User: The target is a BLUF domain-containing protein from Hyphomicrobiales.

Target sequence: MKRIELNRDQQLAPDTCRLIYVSEMTIAGKRPSVARQVSAILEASREFNRRAGITGALLCDLKRFTQVLEGPPHTVKSLYGHIACDSRHKNVTLLEFISVPKREFETWSMAYVVAPPKHVAHYSEQGDGSKSEAELIVDLMRYLLLQRSSN

Starting binder: MDDYDEVIDKITEQISNKVYEKLSDEQREKLIEKEKEKLKKLSKEDLKDIYEYLALQQEIFEKDAEYGNENYANYELMQEFFEKLKNIIEEILS

Model: All structures and binding effects discussed here are computed, not measured.

User: The first trial changes binder aspartate 9 to asparagine and glutamate 21 to phenylalanine. Asp9 grazes target Leu62, Pro116 and Pro117, and Glu21 grazes target Arg148 and Ser149. What happens?

Model: The pair is predicted to bind better and becomes the incumbent, the best design so far. Asn9 keeps the same light contacts and Phe21 makes no lasting one, so the contacts leave the gain unexplained.

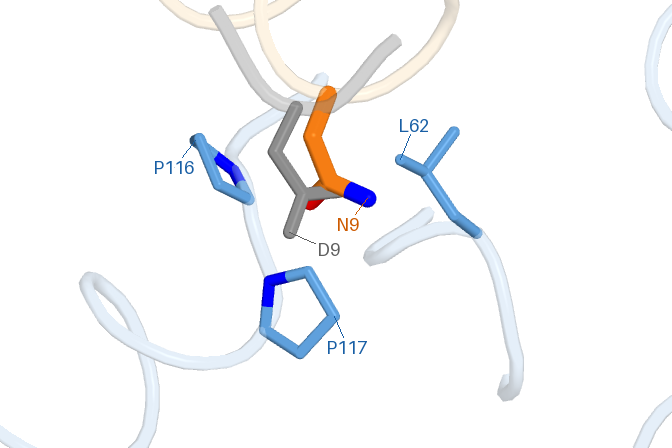
Aspartate 9 to asparagine beside target Leu62, Pro116 and Pro117, with the old side chain gray, the new orange and target residues blue. These views use one predicted model apiece and draw its polar contacts as dashes; the text goes by what most predictions agree on, which may be fewer bonds.

User: What about tyrosine 4 to tryptophan with asparagine 71 to glutamine? Tyr4, in the binder's first helix, rests against target Arg31, while loop residue Asn71 has no stable contact.

Model: Predicted affinity decreases sharply, and no reliable pose emerges. The larger ring may fit poorly beside Arg31, though either substitution could be responsible.

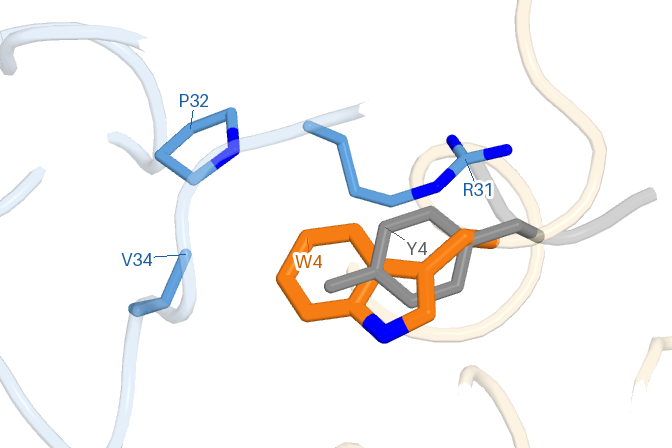
Tyrosine 4 to tryptophan, with target Arg31, Pro32 and Val34.

User: Next come asparagine 17 to aspartate and tyrosine 20 to histidine. Asn17 brushes target His119 and Gln147, and Tyr20 has no regular partner.

Model: This variant is more likely to bind, by the model, and is carried forward. Neither new residue holds a contact, but binder Ser16 gains a backbone hydrogen bond to target Gln147, suggesting an indirect benefit.

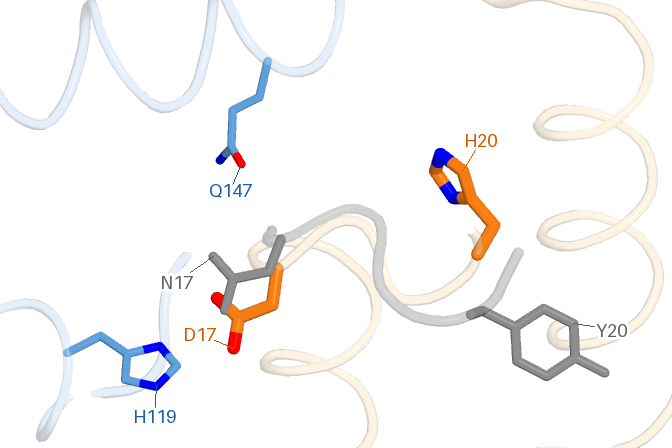
Asparagine 17 to aspartate and tyrosine 20 to histidine, with target His119 and Gln147.

User: In the binder's third helix, Gln57 hydrogen-bonds to target Tyr112 and Asp64 forms a salt bridge with target Arg148. How do glutamine 57 to leucine and aspartate 64 to glutamate fare?

Model: They are predicted to be very damaging, leaving the pose uncertain. Leucine's side chain cannot hydrogen-bond and glutamate carries its charge farther out; either might upset the fit.

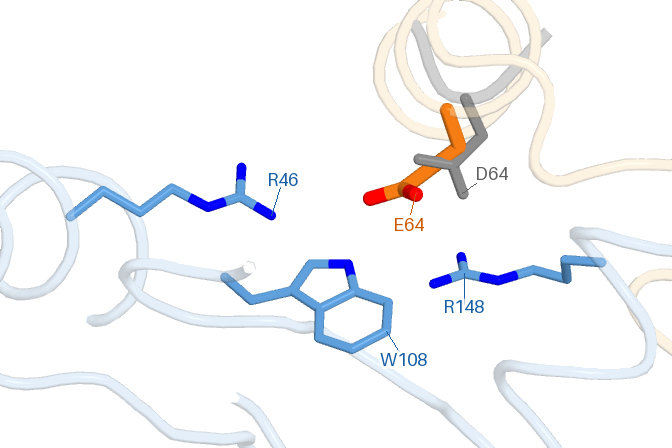
Aspartate 64 to glutamate, with target Arg46, Trp108 and Arg148.

User: And tyrosine 67 to aspartate with glycine 68 to serine? Neither original residue touches the target consistently.

Model: The design is predicted to bind far worse. Asp67 only skims target Thr107, Ser68 finds no partner, and contacts with target Lys30, Gln147 and Ser149 disappear elsewhere. Glycine may permit a backbone shape that serine disfavors, but the pair cannot separate the causes.

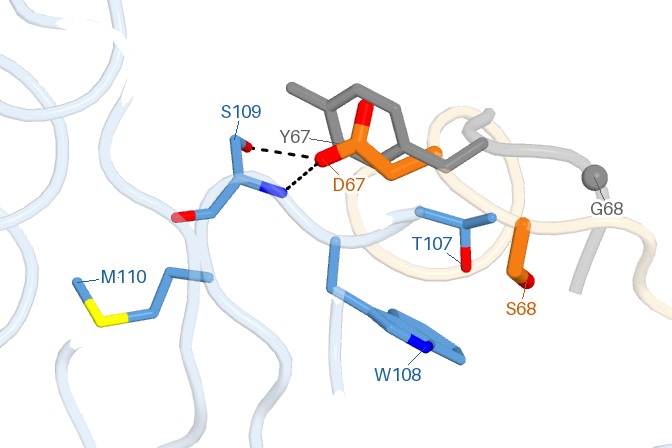
Tyrosine 67 to aspartate and glycine 68 to serine, with target Thr107 through Met110.

User: Suppose leucine 56 to tyrosine accompanies glutamine 57 to leucine. Leu56 nestles against target Ala35 and Val38, and Gln57 has its bond to target Tyr112.

Model: Binding becomes much less likely, by the model, with no dependable pose. Tyrosine may crowd the target helix, although Leu57, now present in two poor variants, is also suspect.

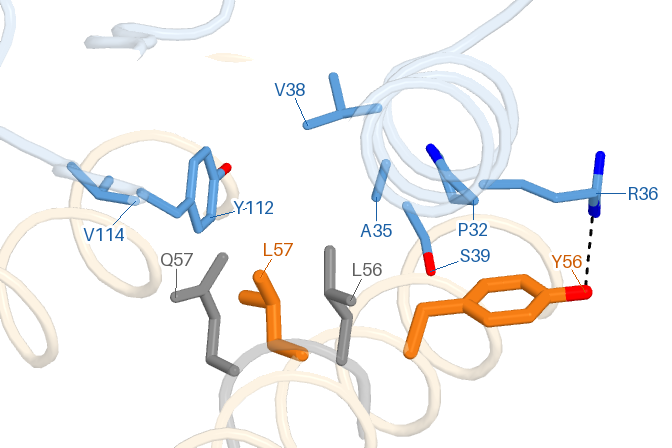
Leucine 56 to tyrosine and glutamine 57 to leucine, with target Ala35, Val38 and Tyr112.

User: How about isoleucine 8 to lysine and isoleucine 60 to valine? These isoleucines lie against target Leu62 and Tyr112, respectively.

Model: Predicted affinity decreases steeply, and the binder cannot be placed with confidence. A charge beside Leu62 could be costly, and valine may cover less of Tyr112.

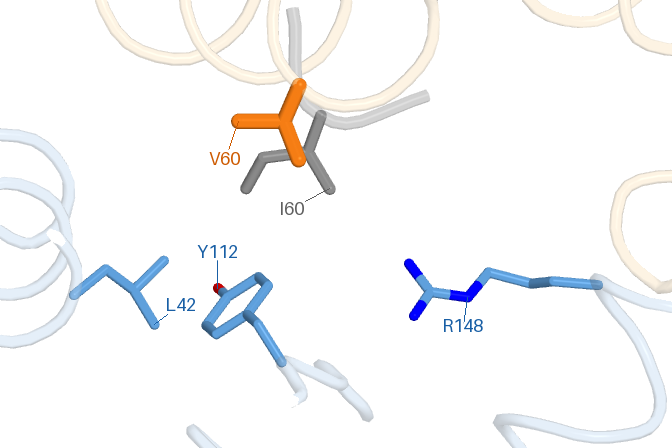
Isoleucine 60 to valine, with target Leu42, Tyr112 and Arg148.

User: Take tyrosine 53 to histidine and glutamate 70 to aspartate. Tyr53 contacts target Val34 and Leu62, while Glu70 just reaches target Arg148.

Model: This pair is predicted to bind worse, in a different pose. His53 meets target Val114 and Pro116, and Asp70 has no persistent contact. The smaller, more polar ring may anchor the helix less well.

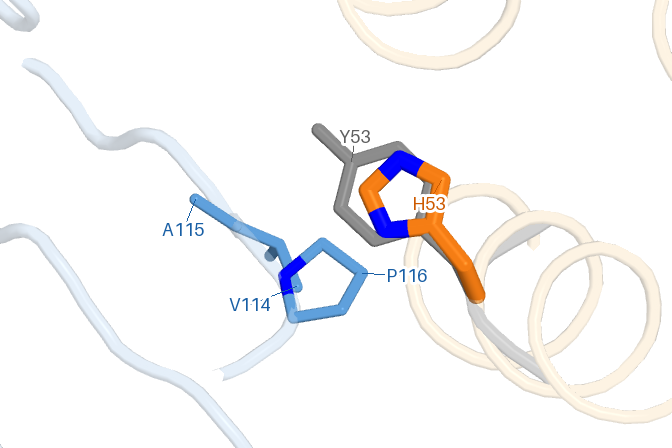
Tyrosine 53 to histidine, with target Val114, Ala115 and Pro116.

User: What of serine 16 to glutamate with glutamate 70 to methionine? Ser16 sits against target Ala115 and bonds through its backbone to target Gln147; Glu70 still grazes target Arg148.

Model: The combination is predicted to be severely damaging and yields no trustworthy pose. Glutamate may be too large for serine's place, while methionine removes a negative charge near Arg148.

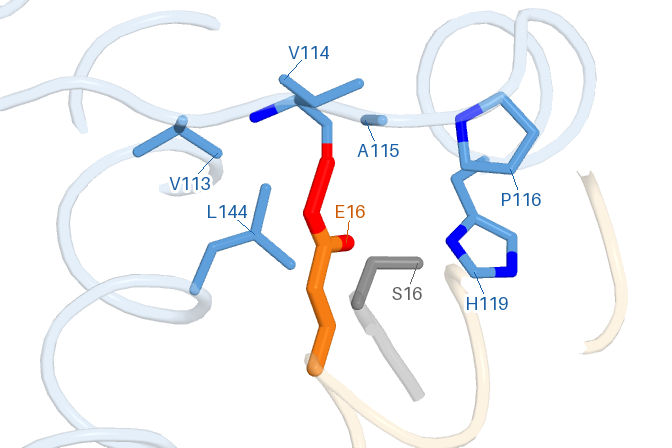
Serine 16 to glutamate, with target Val114, Ala115, Pro116 and His119.

User: This trial combines leucine 56 to valine, glutamine 57 to methionine and tyrosine 67 to aspartate. Leu56 touches target Ala35 and Val38, Gln57 bonds to target Tyr112, and Tyr67 has no steady partner.

Model: Predicted affinity increases, making this the incumbent. The pose shifts: Val56 meets target Ala35 and Arg36, and Met57 lies against Tyr112. Asp67 forms salt bridges with target Arg46 and Arg50 and hydrogen bonds with target Ser109 and the Met110 backbone. That network plausibly helps, yet Asp67 did not form it alongside Ser68, so context seems to matter. Met57 also suggests that the Gln57 hydrogen bond is dispensable.

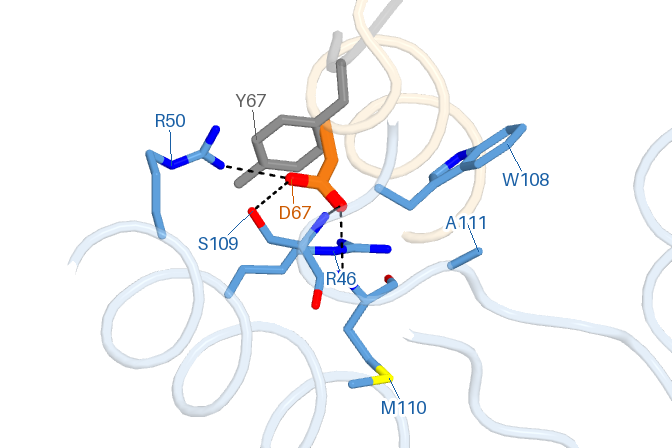
Tyrosine 67 to aspartate, with target Arg46, Arg50, Ser109 and Met110.

User: Now consider phenylalanine 21 to leucine and isoleucine 60 to asparagine. Phe21 currently leans on target Arg148, and Ile60 on target Ser39 and Tyr112.

Model: Together they are predicted to be advantageous, and both stay. Leu21 and Asn60 retain those contacts, and Asn60 adds a hydrogen bond to Ser39, whose hydroxyl may favor a polar neighbor. Binder Lys18 and Lys22 also gain hydrogen bonds, to the target's Leu145 backbone and Gln147.

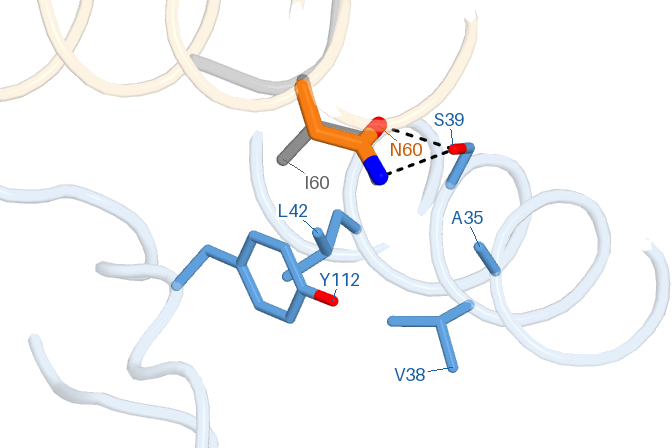
Isoleucine 60 to asparagine, with target Ser39 and Tyr112.

User: What follows from lysine 22 to histidine and aspartate 67 to serine? Lys22 bonds to target Gln147, and Asp67 holds its network around target Arg46 and Arg50.

Model: The variant is much less likely to bind, by the model. His22 keeps its bond and adds one to the target's Arg148 backbone, but Ser67 only brushes target Thr107, Trp108 and Ser109. Losing the carboxylate is the likelier cause.

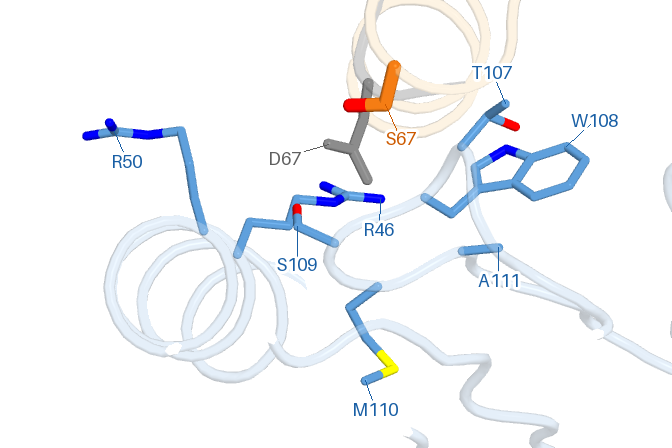
Aspartate 67 to serine, with target Arg46, Arg50, Trp108 and Ser109.

User: And serine 16 to phenylalanine with aspartate 64 to methionine? Ser16 now hydrogen-bonds to the target's Val114 backbone. Asp64 bonds to the target's Tyr112 backbone and pairs with target Arg46.

Model: Predicted affinity decreases greatly. Phe16 lies along target Tyr112 through Val114, and Met64 touches target Trp108, Ala111, Tyr112 and Leu145. Nonpolar packing apparently cannot replace the lost hydrogen bonds and salt bridge.

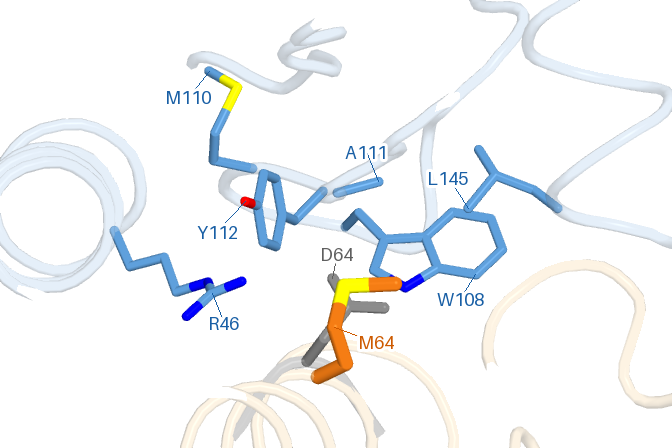
Aspartate 64 to methionine, with target Arg46, Trp108, Tyr112 and Leu145.

User: Next are isoleucine 15 to threonine and glutamate 70 to serine. Ile15 presses on target Val114, and Glu70 lightly touches target Leu145.

Model: These are predicted to bind much worse. Thr15 only grazes Val114, binder Ser16 loses packing there too, and Ser70 skims target Trp108. Reduced hydrophobic cover for Val114 may be responsible, though every variant that replaces Glu70 has also fared poorly.

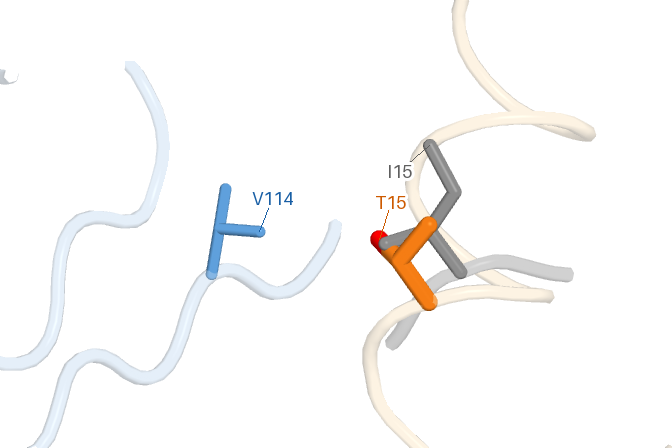
Isoleucine 15 to threonine, with target Val114.

User: How do isoleucine 8 to glutamine, aspartate 46 to glutamine and aspartate 67 to lysine do? Ile8 now rests on target Arg31, Asp46 brushes target Lys30, and Asp67 bridges target Arg46 and Arg50.

Model: The trio is predicted to be highly damaging, with no credible pose. Lysine would face two positive arginines, making repulsion a likely but unisolated cause.

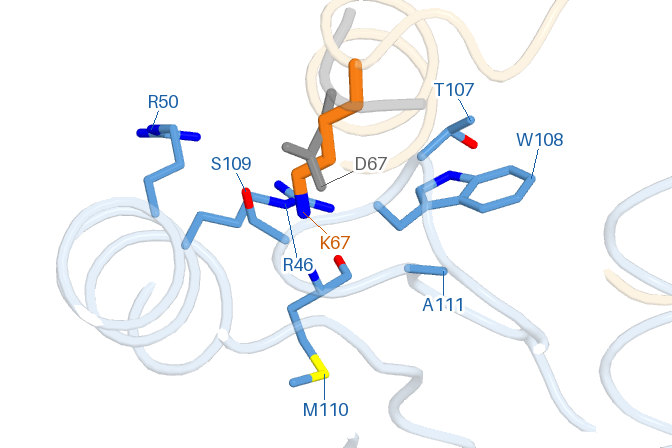
Aspartate 67 to lysine, with target Arg46, Arg50 and Ser109.

User: What about lysine 18 to asparagine, aspartate 46 to glycine and glutamate 52 to arginine? Lys18 bonds to the backbone of target Leu144 and Leu145, Asp46 grazes target Lys30, and Glu52 touches target Pro32 and pairs with target Arg36.

Model: By the model, binding is far less likely, and the pose is unresolved. Arg52 could repel Arg36, asparagine may fall short of lysine's partners, and glycine can destabilize a helix.

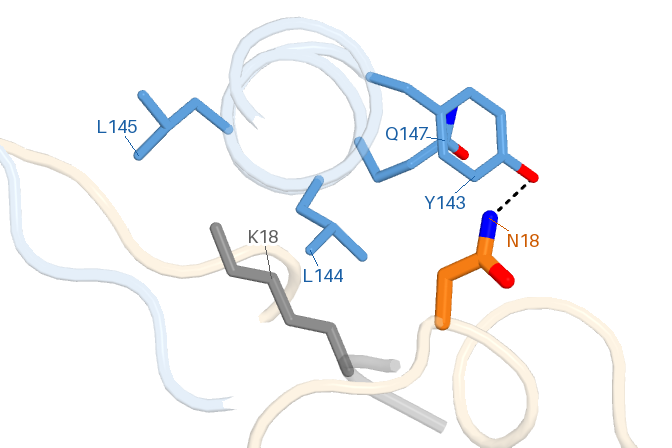
Lysine 18 to asparagine, with target Leu144, Leu145 and Gln147.

User: Consider leucine 23 to phenylalanine and tyrosine 72 to phenylalanine. Both are binder loop positions without lasting target contacts.

Model: The design is predicted to bind better and becomes the incumbent. Phe23 still has no partner, while Phe72 settles against target Arg148 as binder Leu21 loses that contact. An aromatic ring suits arginine's flat charged group, which may explain the gain, though Phe23 could contribute indirectly.

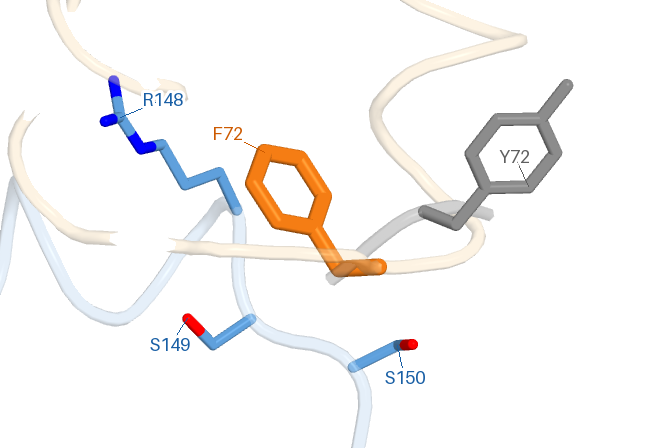
Tyrosine 72 to phenylalanine, with target Arg148, Ser149 and Ser150.

User: And isoleucine 8 to alanine with asparagine 9 to aspartate? Ile8 contacts target Arg31, and Asn9 hydrogen-bonds to it while touching target Pro117.

Model: The pair is predicted to be tolerated, with essentially no change, so the incumbent stays. Ala8 still touches Arg31, and Asp9 forms a salt bridge with it while keeping Pro117. The charge pair may offset reduced packing, or neither may matter much.

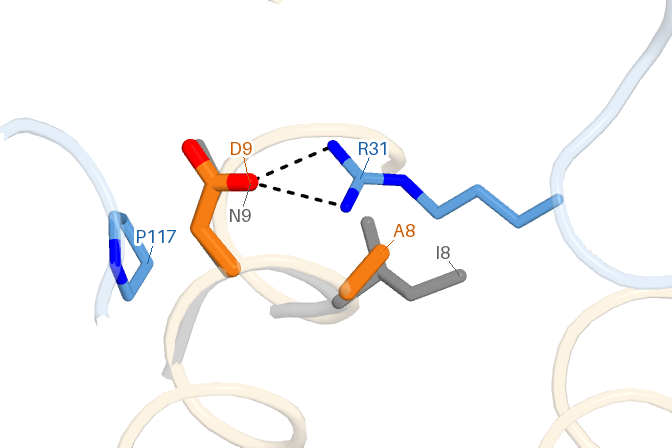
Isoleucine 8 to alanine and asparagine 9 to aspartate, with target Arg31 and Pro117.

User: Which design is best overall?

Model: It is the incumbent that gained Phe23 and Phe72. It is predicted to bind far better than the start, with a confidently modelled interface.

Final binder: MDDYDEVINKITEQISDKVHLKFSDEQREKLIEKEKEKLKKLSKEDLKDIYEYLAVMQENFEKDAEDGNENFANYELMQEFFEKLKNIIEEILS

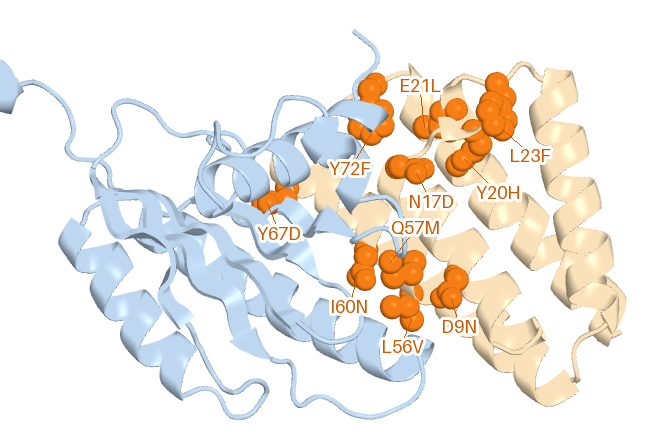
The final complex, with the target pale blue, the binder pale orange and side chains that differ from the start as orange spheres.

User: What does this target want from a binder?

Model: The predictions favor an acidic third helix facing the target's positive charges. Binder Asp67 engages target Arg46, Arg50 and the Ser109–Met110 loop, Asp64 meets Arg46, Arg148 and the Tyr112 backbone, and Glu52 pairs with Arg36. Binder Glu45 and Asp49 meet target Lys30, and Glu70 meets Arg148.

Between these charges, the predictions favor close packing: binder Tyr53 and compact Val56 around target Ala35, Met57 on Tyr112 and Val114, Ile15 near Val114, and aromatic Phe72 on Arg148. Small polar side chains suit binder positions 16 and 60, bonding to the target's Val114 backbone and Ser39.

They disfavor neutralizing or reversing the acids at binder positions 52, 64 and 67, replacing Glu70, adding bulk at 16 or 56, and placing leucine at 57. Because substitutions always came in groups, each of these preferences remains an inference.